Designing a minibinder for an XRE-family transcriptional regulator

The target is a transcriptional regulator with an XRE-family HTH domain, from Thermoactinomycetaceae.

Target sequence: MDIFGQRLKELRLINGFTQEQVGDLLNLSRKTIHGYEKLGKMPRESSSLVGIARLFNISLDYLFGVIDEPKALKEESLDEKLAKDPYLQKIVSEIQTNKRLPEEQKLRIIEAAYASYRESYELESQSKKS

Starting binder: EEIEEEIERILKEIKEGGFSEETIDRLIRRISQASPERIIKLLHELIIFLLYDDEYLEIFEKVLEVISERTDSMGGKIVARFLDRIISVLKQ

Computed backbone of the complex, before any changes:
């Protein structure tokens, strides 16, 4: 089980939701939520990732395993930048539609891309702080 | 003229002609000089190469080795961590 699916399931259960209820709140099917939690699938669109983060008030860093402790979304201008990044959106889609790679590898590559893009945005944010 | 375009050209040179010290030096210099925005673009290009051509895996293993030995820049560290993560996934 991948870290995204594991943490999504944990957040859902802590909040007392069924997969169907989470799907209803996100305008997604129960099967789509099941796919995220159990089948190693990842949202194709960044808007779905932002929706999950907002629903549970949780950072994307936590969902993707960049940090081990849950962190509230309220500090999230960086998370929103990451979710909207056009290069990240495009590469996630290309990874997910790739015919060569096993689905398990696709998910791990997406997680690695998110981690690395976040590191780059953190550098950019720090250079603009002054 | 763009750093990302030069890096793409460098990676293709490595694929077609192998590693030369001159090509490695150019790659390290460009990664070390890249802004955070350009690092994001570089990561995108690296992923694209890996998605469409199995031969880039061996090339990227070599690039990781060189970057890890020869760069102290934050951009280089980000690229190295990325490559290490990806190579670990693809070799399973």
């Amino acid at each position: 089980m991948d870290i995204f699916g594991q943490r999504l399931k944990e957040l859902r259960l802590i909040n007392g939701f069924t997969q169907e209820q989470v799907g209803d709140l996100l305008n997604l099917s129960r099967k789509t939520i099941h796919g995220y939690e159990k089948l190693g699938k990842m949202p194709r669109e960044s808007s779905s990732l932002v929706g999950i983060a907002r629903l549970f008030n949780i950072s994307l860093d936590y969902l993707f395993g960049v940090i081990d402790e849950p962190k509230a979304l309220k500090e999230e201008s960086l998370d929103e930048k990451l979710a909207k990044d056009p290069y990240l959106q495009k590469i996630v889609s290309e990874i997910q539609t790739n015919k060569r790679l096993p689905e398990e590898q696709k998910l791990r590559i997406i997680e690695a891309a998110y981690a690395s893009y976040r590191e780059s945005y953190e550098l950019e944010s720090q250079s603009k702080k002054s | 003229e763009e750093i990302e375009e030069e890096i793409e050209r460098i990676l293709k040179e490595i694929k077609e002609g192998g590693f030369s010290e001159e090509t490695i030096d150019r790659l390290i210099r460009r990664i070390s000089q890249a802004s955070p925005e350009r690092i994001i673009k570089l990561l995108h290009e690296l992923i694209i190469f890996l998605l469409y051509d199995d031969e880039y895996l061996e090339i990227f293993e070599k690039v990781l080795e060189v970057i890890s030995e020869r760069t102290d820049s934050m951009g280089g560290k980000i690229v190295a961590r990325f490559l290490d993560r990806i190579i670990s996934v693809l070799k399973q």

All structures here are computed, and the binding outcomes are judged from those models, not measured.

1. What does H44Y, in binder helix 3, do to the starting design? Prediction: Affinity is higher, and this mutant becomes the parent sequence, the baseline for further substitutions. Like histidine, tyrosine lies against target Y87, K90 and I91 and makes a backbone hydrogen bond with Y117. Its larger ring may cover this mostly nonpolar patch better. Nearby, binder I48 shifts from target I91 to E94, while binder I40 and I47 lose target Y87 and I95, respectively.

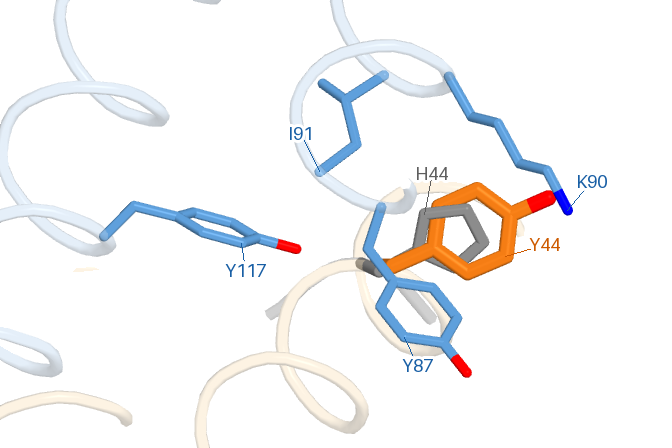
Binder H44Y with target Y87, K90, I91 and Y117, showing the old side chain in gray, the new in orange and the target in blue. Each close-up shows one of several predicted models, with close polar atoms joined by dashes; only those that persist from model to model count as bonds in the text.

2. How does Y52F+V89W, spanning helices 3 and 5, compare with the parent sequence? Prediction: Computed binding goes down sharply, and the complex cannot be modelled reliably. Phenylalanine lacks the hydroxyl that binder Y52 can use to hydrogen-bond with target E94. Tryptophan may be too bulky where binder V89 fits against target Q105, R108 and I109. Either substitution could be responsible.

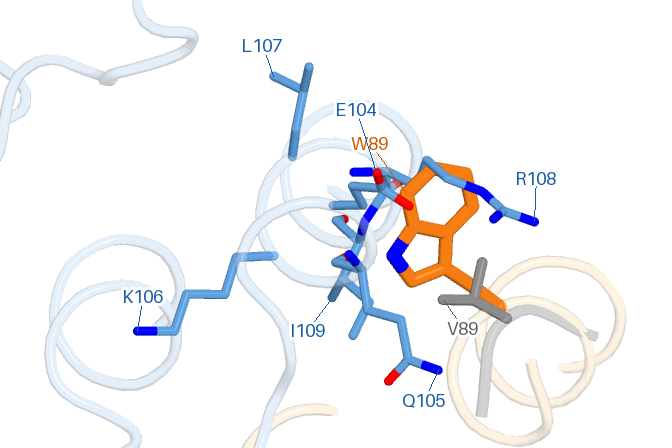
Binder V89W, overlaid on the parent's pose, with target residues E104 to I109.

3. What follows from Y52R alone? Prediction: It is tolerated, with no clear gain, so the parent sequence stays. A salt bridge to target E94 replaces the hydrogen bond, and binder Y44 loses its backbone bond with target Y117. The glutamate appears to accept either polar partner.

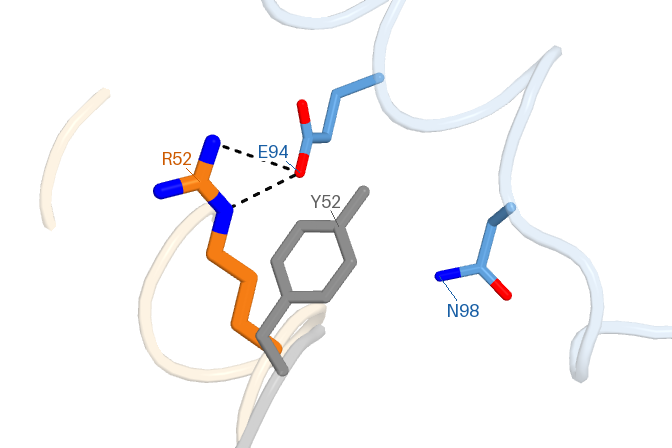
Binder Y52R with target E94 and N98.

4. How does the binder fare with L51P+V89I? Prediction: It is a far poorer predicted binder, with no dependable placement on the target. In the parent, binder L51 rests on target I95 and has a backbone hydrogen bond with R100. Proline shortens the side chain and probably distorts helix 3. That makes it a likelier cause than the small enlargement at binder position 89, though this pair cannot separate them.

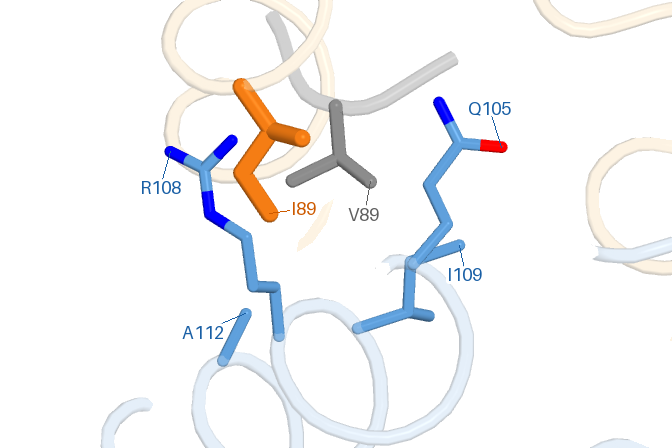
Binder V89I with target Q105, R108, I109 and A112.

5. What happens when I47G removes a side chain from helix 3? Prediction: Computed binding is about level, and the parent sequence is kept. Binder position 47 gives up its packing against target I91, while binder L51 gains contact with target I109. That new contact may offset the loss.

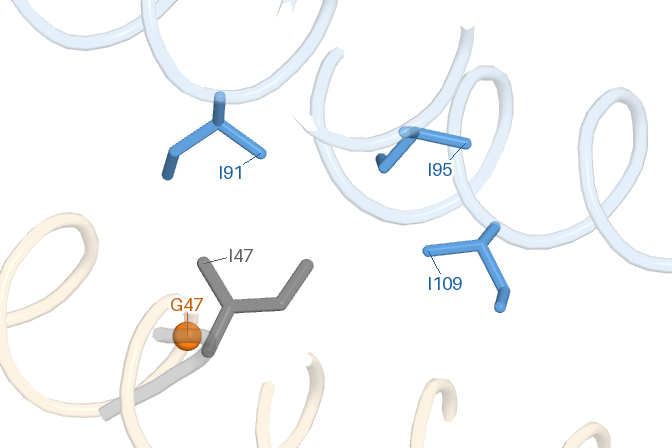
Binder I47G with target I91, I95 and I109.

6. What is the effect of I47V+L90V, which shortens a side chain in each of helices 3 and 5? Prediction: The pair is strongly damaging. Binder V47 still reaches target I91. Binder L90 only grazes target L101, Q105 and I109, and valine retains just the brush with Q105. Since glycine is tolerated at 47, suspicion falls on L90V, but these faint contacts do not explain so large a drop.

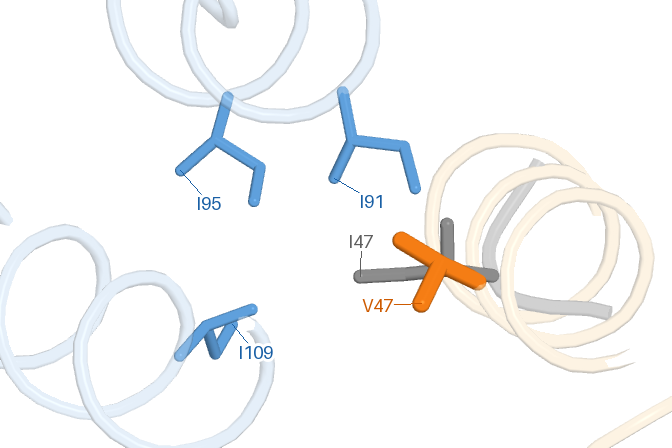
Binder I47V with target I91, I95 and I109.

7. Does D54Y, in helix 4, alter the outcome? Prediction: Affinity is essentially unchanged, so the substitution is not carried forward. Binder D54 forms a salt bridge with R100 in a target loop, whereas tyrosine only skims that arginine. The charge pair seems to contribute little, perhaps because water competes for it.

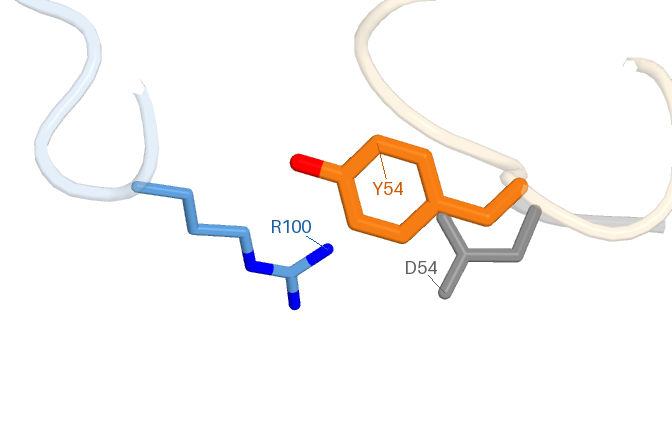
Binder D54Y with target R100.

8. How does L51K compare with the parent sequence? Prediction: Affinity is much lower, and the binder's position on the target becomes uncertain. Lysine brings a positive charge to where leucine meets the nonpolar target I95, close to the positive R100. Although lysine suits a helix, it probably cannot supply the hydrophobic fit needed here.

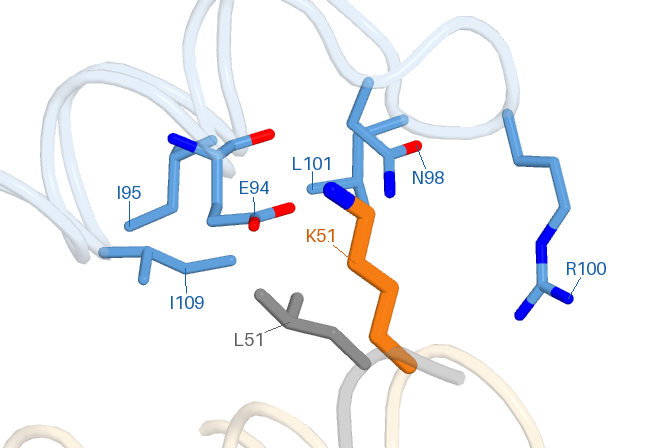
Binder L51K, overlaid on the parent's pose, with target E94, I95, N98, R100, L101 and I109.

9. What comes of exchanging rings in helix 5 with F82H? Prediction: Computed binding falls steeply, and no trustworthy complex emerges. Binder F82 lies over target A113 and S116, whose small side chains leave room for a broad hydrophobic group. Histidine is smaller and more polar, and likely fills that space poorly.

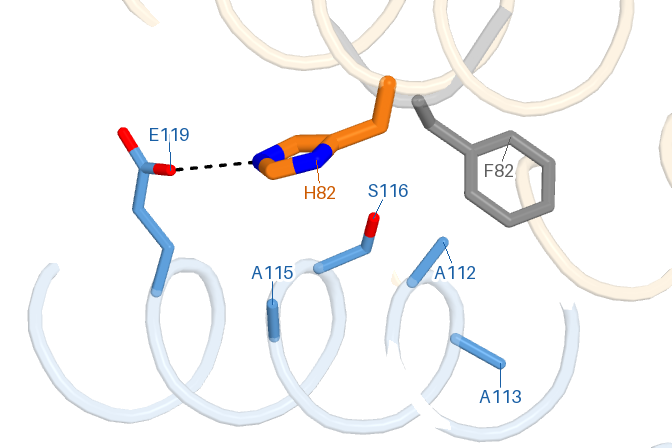
Binder F82H with target A112, A113, A115, S116 and E119.

10. Where does L43P, in helix 3, leave the design? Prediction: This mutant is a much poorer predicted binder and cannot be placed with confidence. Binder L43 normally nestles against target S116 and Y117. Proline plausibly both weakens that packing and disrupts a helix that carries much of the interface.

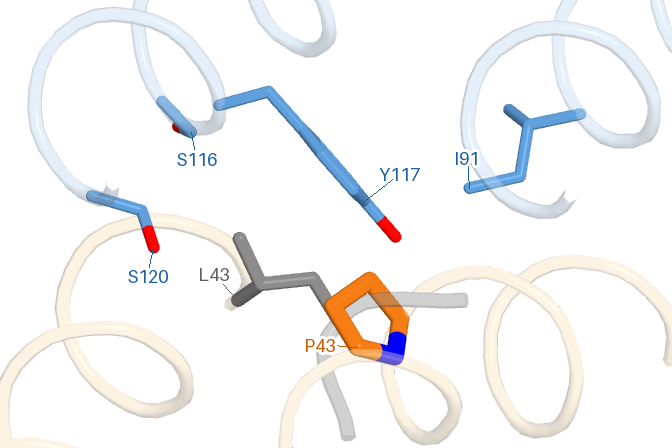
Binder L43P with target I91, S116, Y117 and S120.

11. What does K41R, in the same helix, do? Prediction: It is tolerated without clear benefit, and the parent keeps its lysine. Both side chains are long and positive, and both lean on target Y87, so the interface changes little.

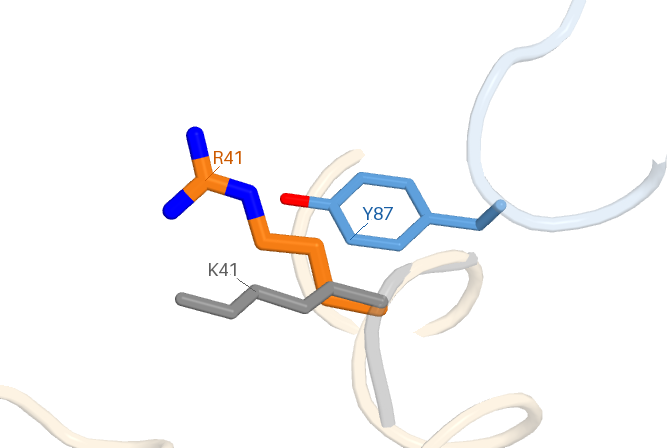
Binder K41R with target Y87.

12. How does I40R+V89I perform? Prediction: The pair is strongly advantageous and becomes the new parent sequence. Binder R40 preserves isoleucine's packing with target Y117, S120 and Y121 and its backbone bond with Y117. It adds salt bridges to target D85 and E124 and a hydrogen bond to S120. Binder I89 meets the same target residues as valine: Q105, R108 and I109. Elsewhere, binder I78 gains target S120, and binder Y44 loses its backbone bond with target Y117. The new polar contacts point to arginine, although the substitutions arrive together.

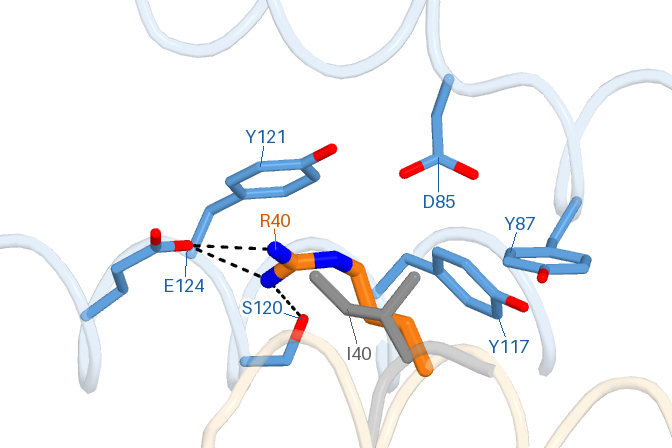
Binder I40R with target D85, Y87, Y117, S120, Y121 and E124.

13. What does R85A+I89V, both in helix 5, do to this new parent? Prediction: Computed binding holds roughly steady, and neither substitution is adopted. Alanine at binder position 85 loses the salt bridge to target E119 and keeps only slight contact with A112. Binder V89 maintains isoleucine's contacts. This suggests that the bridge is dispensable and that the previous gain owes more to R40 than to I89.

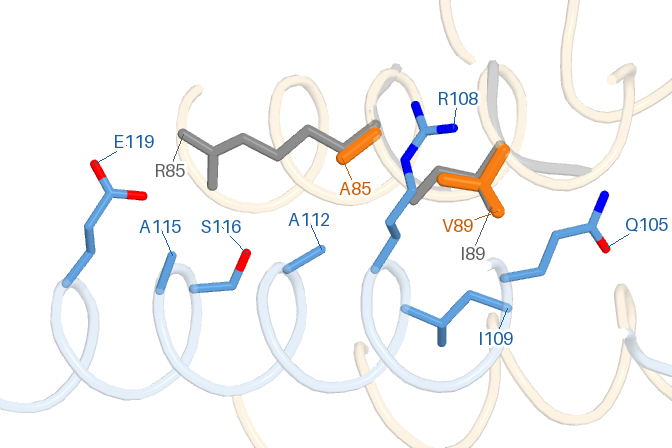
Binder R85A+I89V with target Q105, R108, I109, A112, A115, S116 and E119.

14. How does E2R+I39L, in helices 1 and 3, turn out? Prediction: Affinity is much the same, leaving the parent sequence in place. Binder position 2 has no lasting contact with the target in either form. Binder L39 just reaches target L123, while binder I78 loses target S120. Both substitutions lie outside the main contact surface, which may explain their small effect.

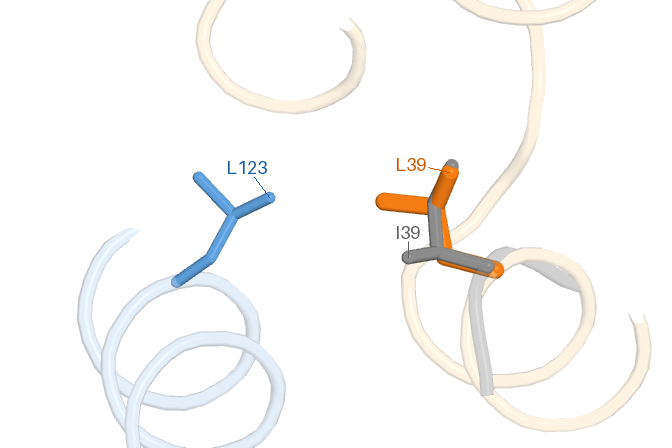
Binder I39L with target L123.

15. What is expected of R40I+F82L? Prediction: Computed binding goes down by a large margin. Binder I40 keeps its packing but forfeits the salt bridges to target D85 and E124 and the hydrogen bond to S120. Binder L82 contacts target A112 and S116, where phenylalanine covers A113 and S116. Binder Y44 gains a hydrogen bond to target K90 and binder I47 reaches target A113, but binder Y52 loses its bond to target E94 and binder I78 leaves target S120. Losing arginine's polar contacts is a plausible cause, and the missing ring may contribute.

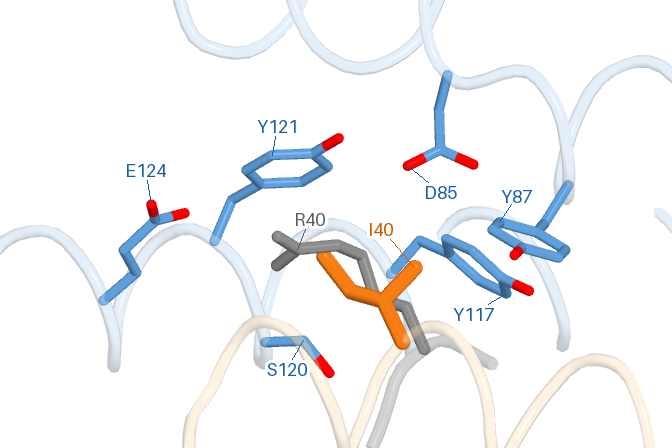
Binder R40I with target D85, Y87, Y117, S120, Y121 and E124.

16. What does Y52R do in the parent sequence that carries R40? Prediction: It is again tolerated, with no clear advantage, and is not kept. Binder Y52 both presses against target E94 and hydrogen-bonds to it, while arginine offers a salt bridge. The exchange appears roughly even.

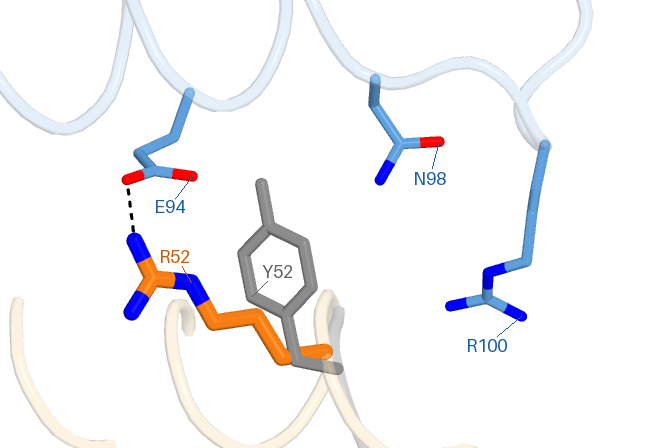
Binder Y52R with target E94, N98 and R100.

The best design overall carries I40R+H44Y+V89I. It is a far better predicted binder than the starting design, and its interface is modelled with confidence.

Final sequence: EEIEEEIERILKEIKEGGFSEETIDRLIRRISQASPERIRKLLYELIIFLLYDDEYLEIFEKVLEVISERTDSMGGKIVARFLDRIISILKQ

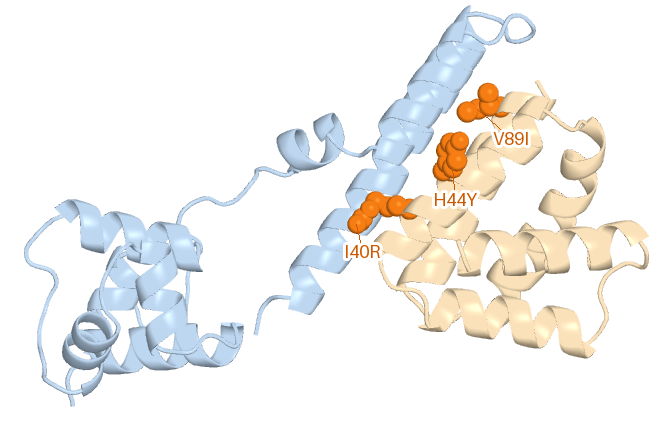
The final complex, with the target in pale blue, the binder in pale orange and side chains that differ from the start as orange spheres.

The predictions favor a binder that presents helices 3 and 5 to this target, combining hydrophobic packing with well-placed charge. At binder position 40 they point to arginine, whose long chain lies along target Y117 and Y121 while its charged tip pairs with D85 and E124. At binder position 44 they prefer tyrosine to histidine against target Y87, K90 and I91. They also support keeping binder L43 against target S116 and Y117, binder L51 against target I95 and L101, and binder F82 over target A113 and S116.

There is more freedom elsewhere in the binder. Position 89 accepts valine or isoleucine, 52 accepts tyrosine or arginine opposite target E94, and 41 accepts lysine or arginine. The side chain at 47 and the salt bridges from D54 and R85 appear dispensable.

The predictions argue against proline in helix 3, lysine at 51 and histidine at 82. Y52F, V89W, L90V and F82L also call for caution, though each appears only within a pair predicted to be damaging.